The target is L-rhamnose mutarotase, an enzyme that interconverts the α and β forms of rhamnose. The site considered here draws on helices, strands and loops, and mixes aliphatic and aromatic side chains with polar and charged ones. The binder is a nanobody.

Target sequence: MWEWPRVSKSIAQVLDLQNDPEIIAKYEEYHRNVWPEVIDALKGIGIERMEIFRIGNHLFMYCTVPDNFDPRLDFQSYTSSKRAEEWNDLMSTFQQKVPEAEESDWWTPMSLAFDSKWFE

Starting nanobody: QVQLQESGGGLVQPGGSLRLSCAASGFTVSTSIMSWVRQAPGEGREWVSSILGILAITYYADSVKGRFTIARDNVKNTLYLLMDSLKSDDTAVYYCAKEKALFLFLPRKIYWGQGTQVTVSS

The predicted pose of the binder on its target:
Amino acid sequence: MWEWPRVSKSIAQVLDLQNDPEIIAKYEEYHRNVWPEVIDALKGIGIERMEIFRIGNHLFMYCTVPDNFDPRLDFQSYTSSKRAEEWNDLMSTFQQKVPEAEESDWWTPMSLAFDSKWFE
Amino acid sequence: QVQLQESGGGLVQPGGSLRLSCAASGFTVSTSIMSWVRQAPGEGREWVSSILGILAITYYADSVKGRFTIARDNVKNTLYLLMDSLKSDDTAVYYCAKEKALFLFLPRKIYWGQGTQVTVSS
């Protein structure tokens, strides 16, 4: 049976950590042994891969999702996990908005500035 | 279910002191971003102070630094605002706020209490 190839899209966002070495170290310590409920939540909403990069107190998140991904439709089923919500609350206490963030943002979306595929 | 209940407001003379309390249920105060926000008549909401997570990091608006202290009691799951050297400009409804930890790309959501009135007048 023939099926269409799976299509994915990328999402990029930025966030800062509080600029304190102890906080930065603690944030990284938690991410070396993430709670299973958090991994389950990511899988459950359809996240294919999530990477978070750090330099200084700056975080860059790069995430691959299916092209039809809609976090509003899937988010509610996995916010019912109290353990995953506790993780999100705890992580937010290490973090802070970047200066570019809008009032309602936490992780701030980045605009796609260049894609080499535009010229192929 | 997140609930926040403020208390401790009242009428006080300039230079006086008050302690506001915010009883919380449905989440753990000590692992959350907790804030006090105030709204004077005819004005927008003004952030006052926050206390963050297990390290209990505190922040204050310039207008209240040195006069107000944010604190919490983790056993009672309660947030406090200790207000000293009150001025007429501090007259406002004071709200307790809990930030909902955003999951990925969702907008930040804030849970609010009902507010407690603080009035500073001679």
């Amino acid at each position: 049976m023939w099926e269409w190839p799976r299509v994915s899209k990328s999402i990029a966002q930025v966030l800062d950590l509080q600029n304190d070495p102890e906080i930065i170290a603690k944030y990284e310590e938690y991410h070396r042994n993430v709670w299973p409920e958090v991994i389950d939540a990511l899988k459950g909403i359809g996240i294919e891969r999530m990477e978070i990069f750090r330099i200084g107190n700056h975080l860059f998140m790069y995430c691959t999702v299916p092209d039809n991904f809609d976090p509003r439709l899937d988010f509610q089923s996995y916010t019912s996990s109290k353990r995953a919500e506790e993780w999100n609350d705890l992580m937010s206490t290490f973090q802070q908005k970047v200066p570019e963030a809008e009032e309602s943002d936490w992780w701030t979306p980045m605009s796609l500035a260049f894609d080499s595929k535009w010229f192929e | 279910q997140v609930q926040l209940q403020e208390s401790g407001g009242g009428l006080v003379q300039p230079g006086g002191s008050l302690r506001l309390s915010c009883a919380a249920s449905g989440f753990t105060v000590s692992t959350s971003i907790m804030s006090w926000v105030r709204q004077a008549p005819g004005e927008g909401r003004e952030w006052v102070s926050s206390i963050l997570g297990i390290l209990a990091i505190t922040y204050y608006a310039d207008s209240v630094k040195g006069r107000f202290t944010i604190a919490r009691d983790n056993v009672k799951n309660t947030l406090y605002l200790l207000m000293d050297s009150l001025k007429s400009d501090d007259t406002a409804v004071y709200y307790c706020a809990k930030e909902k930890a955003l999951f990925l790309f969702l907008p930040r959501k804030i849970y609010w209490g009902q507010g407690t009135q603080v009035t500073v007048s001679s």

All structures and binding effects are computed rather than measured, and they may be mistaken. Numbering runs sequentially along each chain and follows no antibody scheme. Every edit is made in the binder, on the best design so far, which we call the incumbent.

At the start, the binder's CDR1 lies against target L90, S92, T93 and W106, while CDR2 reaches target Q18, I23, L90 and T93. CDR3 lays a hydrophobic stretch, F103 to L106, against largely nonpolar residues, and its K98 forms a salt bridge with target D89.

We begin with A101P in CDR3, where alanine only grazes target N88, D89 and S92. Placed in the incumbent, this edit shifts predicted binding unfavorably and is dropped. The design has no reliable pose, so we can only infer that proline, which restricts the backbone and lacks an amide hydrogen, suits this loop poorly.

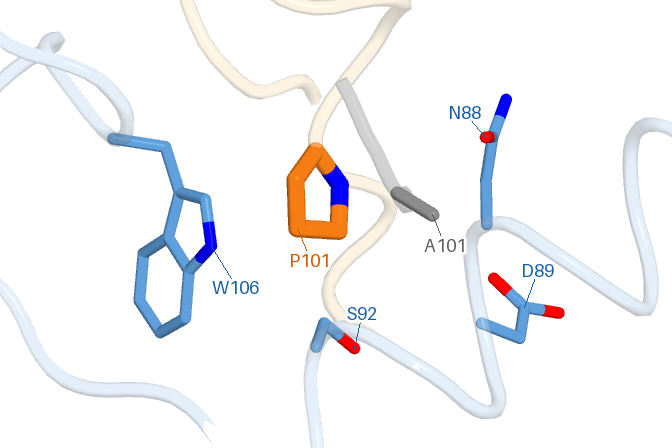
A101P with target N88, D89, S92 and W106; in close-ups the old side chain is gray, the new one orange and the target's residues blue. Each close-up shows one of several predicted models, with close polar atoms joined by dashes; a bond that most other predictions lack is treated as absent in the text.

L55E changes a CDR2 leucine that rests on target I23. The expectation is that it weakens binding, so leucine stays. The new contacts are uncertain, but a carboxylate is a poor partner for isoleucine and may also be repelled by target E22.

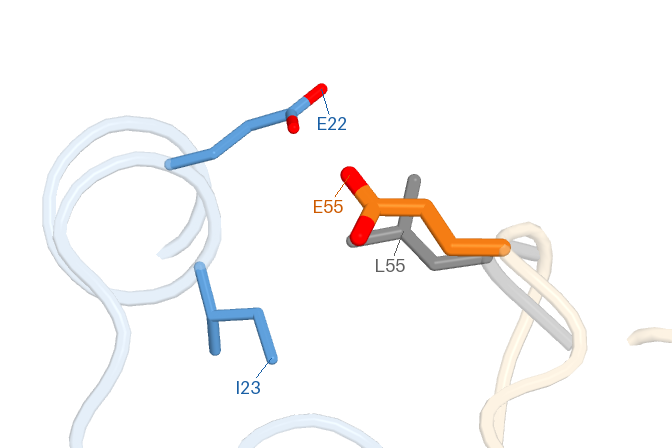
L55E laid onto the earlier design's pose, with target E22 and I23.

F103Q and F105T come together in CDR3. Binder F103 contacts target L42, I45 and F75, and binder F105 contacts target I11, Q13, F69 and P71. What the pair does to modelled binding is reduce it, and the incumbent stands. No dependable pose emerges. Smaller polar side chains probably cover this nonpolar surface poorly, though we cannot apportion the loss between the edits.

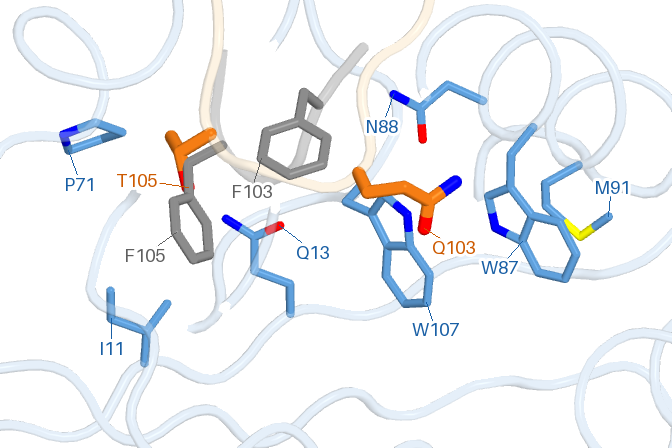
F103Q and F105T laid onto the earlier design's pose, with target I11, Q13, P71, W87, N88, M91 and W107.

In CDR1, I33R replaces an isoleucine lying against target S92, T93 and W106. The edit is predicted to favor complex formation, and this design becomes the incumbent. Arginine keeps those contacts and adds hydrogen bonds to the backbone of target S92 and Q95. Its aliphatic stem apparently does the job of isoleucine while its guanidinium reaches backbone carbonyls.

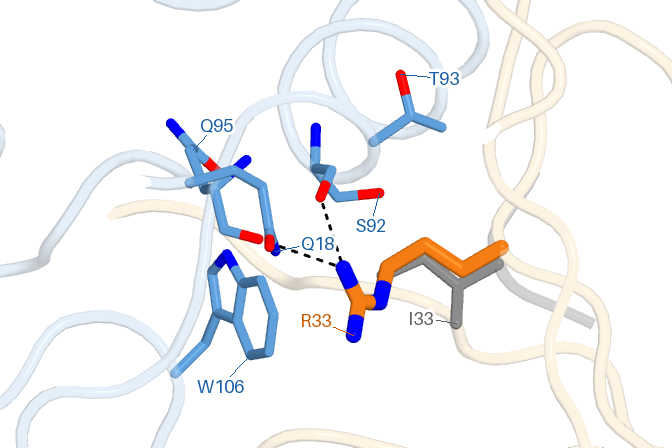
I33R with target Q18, S92, T93, Q95 and W106.

R33Y exchanges that arginine, with its packing and its bonds to the target backbone, for an aromatic residue. In the incumbent, it shifts computed binding very unfavorably, so arginine is retained. The design cannot be placed on the target with confidence. A rigid ring presumably cannot reproduce the flexible reach and hydrogen bonding of arginine.

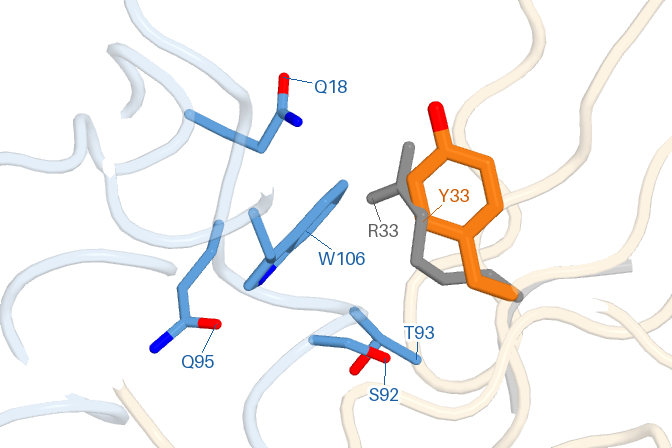
R33Y with target Q18, S92, T93, Q95 and W106.

Now take L55M with R108M. In the incumbent, binder L55 touches target E22 and I23. Binder R108, in CDR3, hydrogen-bonds to the backbone of target E103, rests on and pairs backbones with target S104, and sits near the like charge of target K97. The prediction is that these edits strengthen binding, and both are carried forward. Binder M55 keeps the same partners. Binder M108 loses the E103 bond, keeps the backbone pairing and meets target W106, while binder L106 gains target P71. Relief of charge repulsion is a plausible reason, but neither edit is tested alone.

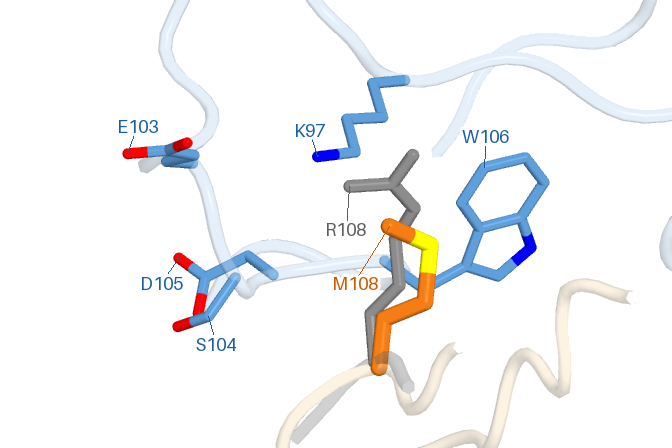
R108M with target K97, E103, S104, D105 and W106.

Another design combines L104R and P107I in CDR3. Binder L104 lies against target M61 and F69, with its backbone hydrogen-bonded to target Q13, whereas binder P107 just brushes target S104. Their effect on predicted binding is to reduce it greatly, and neither is kept. There is no trustworthy pose to inspect. A charge in nonpolar surroundings could be responsible, as could the loss of a proline that shapes the loop.

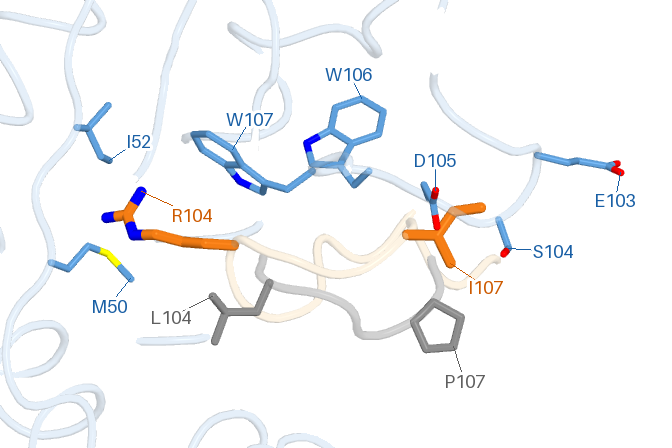
L104R and P107I laid onto the earlier design's pose, with target M50, I52 and E103 through W107.

L102G removes a CDR3 side chain at a position in only faint contact with target N88, W106 and W107. The edit is computed to favor complex formation and joins the incumbent. Glycine has the same faint contacts, but its neighbors rearrange. Binder F105 gains target F75, and binder F103 loses target Y78. Binder L106 trades target P71 for Y78, and binder M108 trades target W106 for D105. Glycine may allow a backbone shape that seats the rest of the loop better.

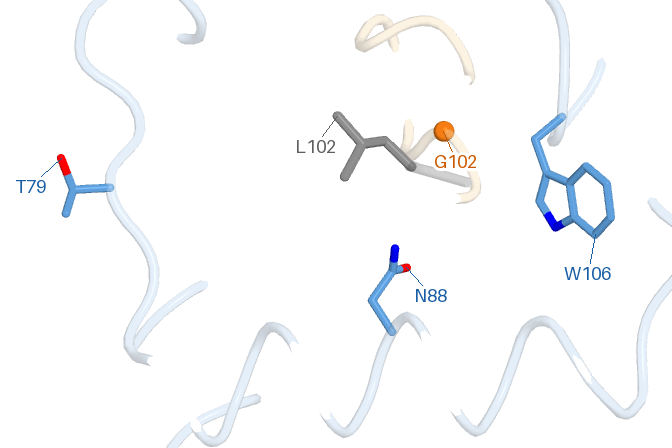
L102G with target T79, N88 and W106.

I57T alters a CDR2 isoleucine that leans on target I23. Placed in the incumbent, it leaves predicted binding about where it was and is not adopted. Threonine scarcely reaches target I23, and binder F105 loses target F75. Meanwhile binder I54, F103 and L106 gain target F94, Y78 and T79, respectively. These changes may roughly cancel.

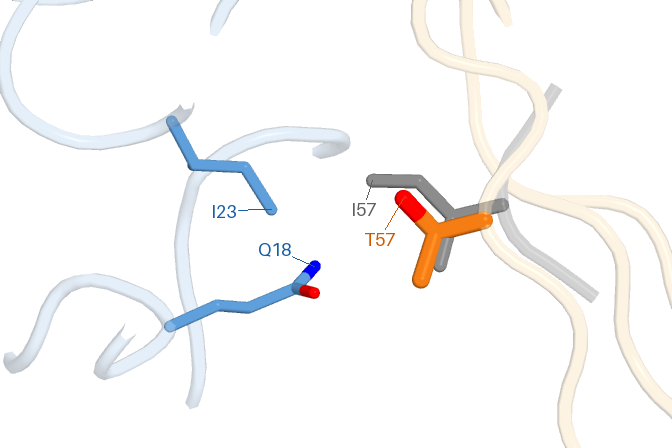
I57T with target Q18 and I23.

Consider A101L. The binder's alanine now sits against target W106, and its backbone hydrogen-bonds to target N88. The expectation is that leucine weakens binding severely, so alanine stays. Leucine preserves both interactions and adds target S92, but binder R33, L106 and M108 lose target W106, Y78 and D105, respectively. The extra bulk probably displaces its neighbors. Taken with the proline result, this suggests a need for a small residue with an ordinary backbone.

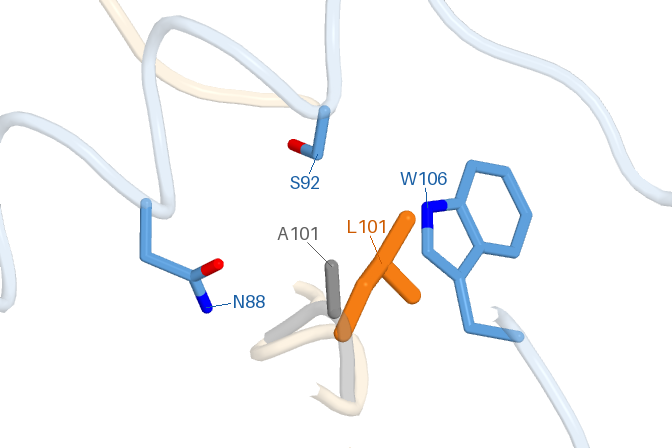
A101L with target N88, S92 and W106.

T58I changes a CDR2 threonine with no lasting contact to the target. What it does to modelled binding is essentially nothing, and the incumbent is unchanged. Isoleucine does not engage the target either, which may explain the indifference. Elsewhere, binder M55 gains target K26, binder F103 gains target F75, and binder L106 loses target Y78.

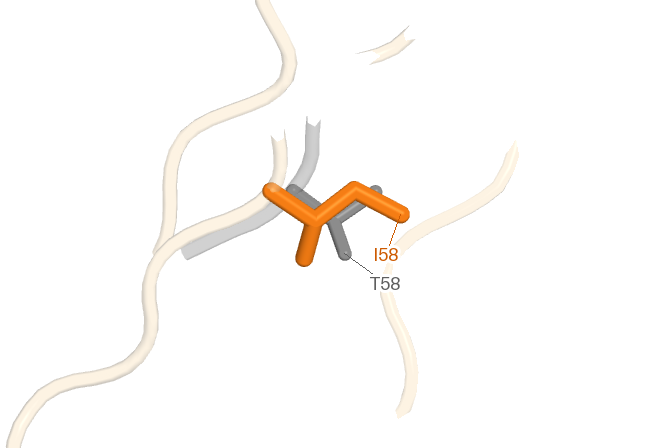
T58I, with no target residue near enough to be drawn.

G102R puts a long, charged side chain where the binder's glycine skims target N88, W106 and W107. It is predicted to disfavor complex formation and is set aside. Arginine makes only glancing contact with the target tryptophans, and binder L106 loses target Y78. It seems to give up the freedom of glycine for little in return.

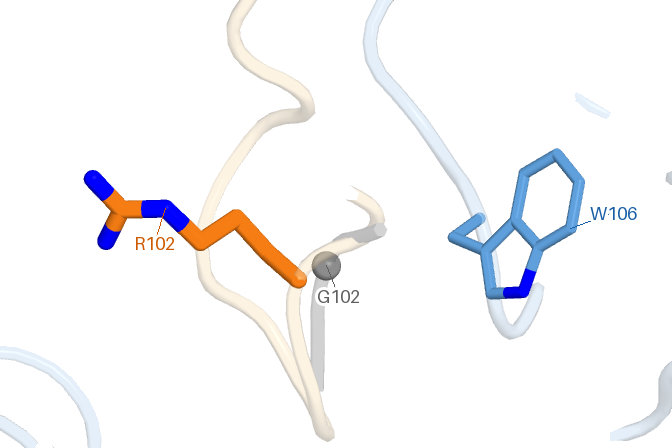
G102R with target W106.

F103Y adds a hydroxyl to a binder ring that now nestles against target L42 and M50. In the incumbent, this shifts computed binding unfavorably, so phenylalanine remains. Tyrosine lies against target F75 and N88 instead. Binder F105 gains target Q13, but binder L104 loses target I47 and binder M108 loses target K97 and D105. The hydroxyl probably fits the nonpolar patch poorly and redirects the ring.

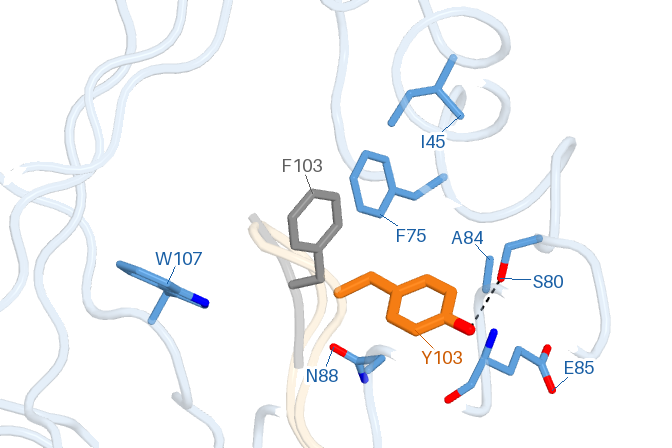
F103Y with target I45, F75, S80, A84, E85, N88 and W107.

G102A adds just a methyl group to the binder glycine that lightly touches target N88, W106 and W107. The prediction is that it weakens binding, and glycine is kept. Alanine has the same slight contacts, while binder M108 loses target D105. Direct contacts explain little here. Since leucine, arginine and alanine all trail glycine, the likely advantage is backbone freedom or the absence of a side chain.

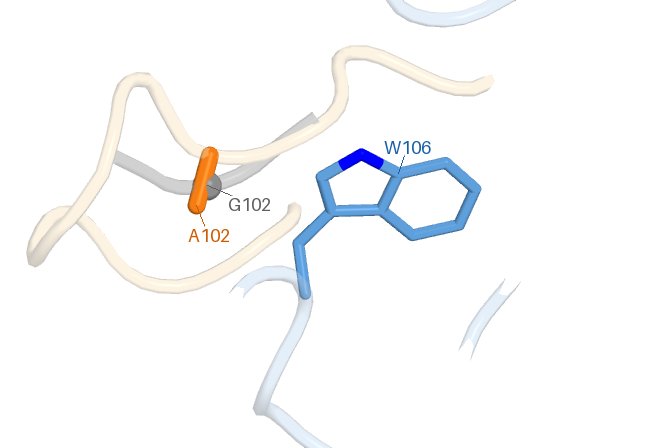
G102A with target W106.

R33T and Y59E edit CDR1 and CDR2 together. Binder R33 contacts target S92, T93 and W106 and bonds to the backbone of target S92 and Q95, while binder Y59 hydrogen-bonds to target Q18. Relative to the incumbent, the pair greatly reduces predicted binding and is dropped. Neither new residue holds a steady contact, and the binder shifts on the target. Binder T31 loses its backbone bond and packing with target L90, and binder I54 leaves target Y30 and pairs backbones with target T93. Binder K100 gains a salt bridge to target D89, and binder F103 meets target N88. These gains apparently cannot replace the lost anchoring, although the share of each edit is unknown.

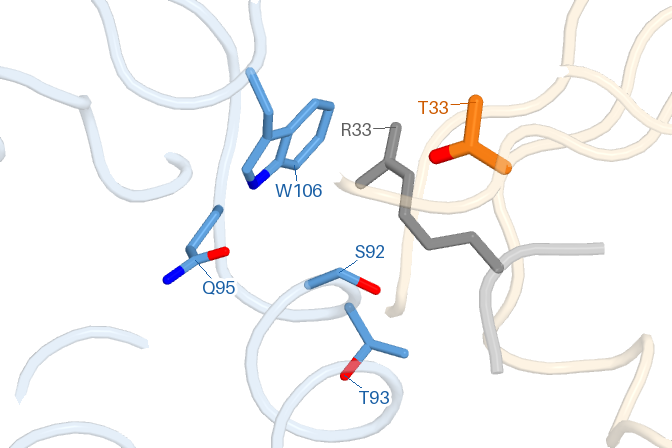
R33T with target S92, T93, Q95 and W106.

The best design overall carries I33R, L55M, L102G and R108M. It is predicted to bind far better than the start, and its interface is modelled with confidence.

Its sequence: QVQLQESGGGLVQPGGSLRLSCAASGFTVSTSRMSWVRQAPGEGREWVSSILGIMAITYYADSVKGRFTIARDNVKNTLYLLMDSLKSDDTAVYYCAKEKAGFLFLPMKIYWGQGTQVTVSS

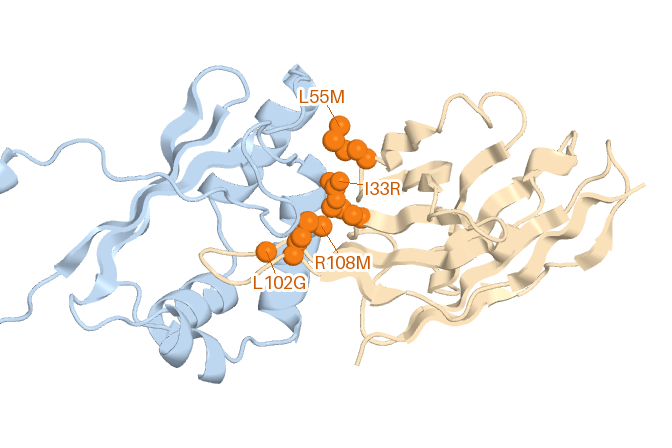
The whole final complex, with the target pale blue, the binder pale orange and the side chains that differ from the start as orange spheres.

What, then, does this target want? The predictions favor a hydrophobic CDR3 stretch. Binder F103 meets target L42 and M50, and binder L104 meets target I47, M50, M61 and F75. Binder F105 covers target I11, F69, P71 and F75, and binder L106 covers target F75 and Y78. Leading into that stretch, they favor alanine at binder position 101 and glycine at 102.

Among the polar contacts, the clearest preference is arginine at binder position 33, which both packs and bonds to the target backbone. Binder T31, Y59 and K98 add modelled links to target L90, Q18 and D89, respectively, though none is edited alone. Methionines at binder positions 55 and 108 are favored as a pair, while 57 tolerates threonine and 58 isoleucine.

The predictions argue against proline or bulk at binder position 101, a side chain at 102, tyrosine at 33 or 103, and negative charge at 55. On the less direct evidence of paired edits, they also discourage polar or charged replacements across binder positions 103 to 105, a positive charge beside target K97, and giving up binder R33 and Y59 together.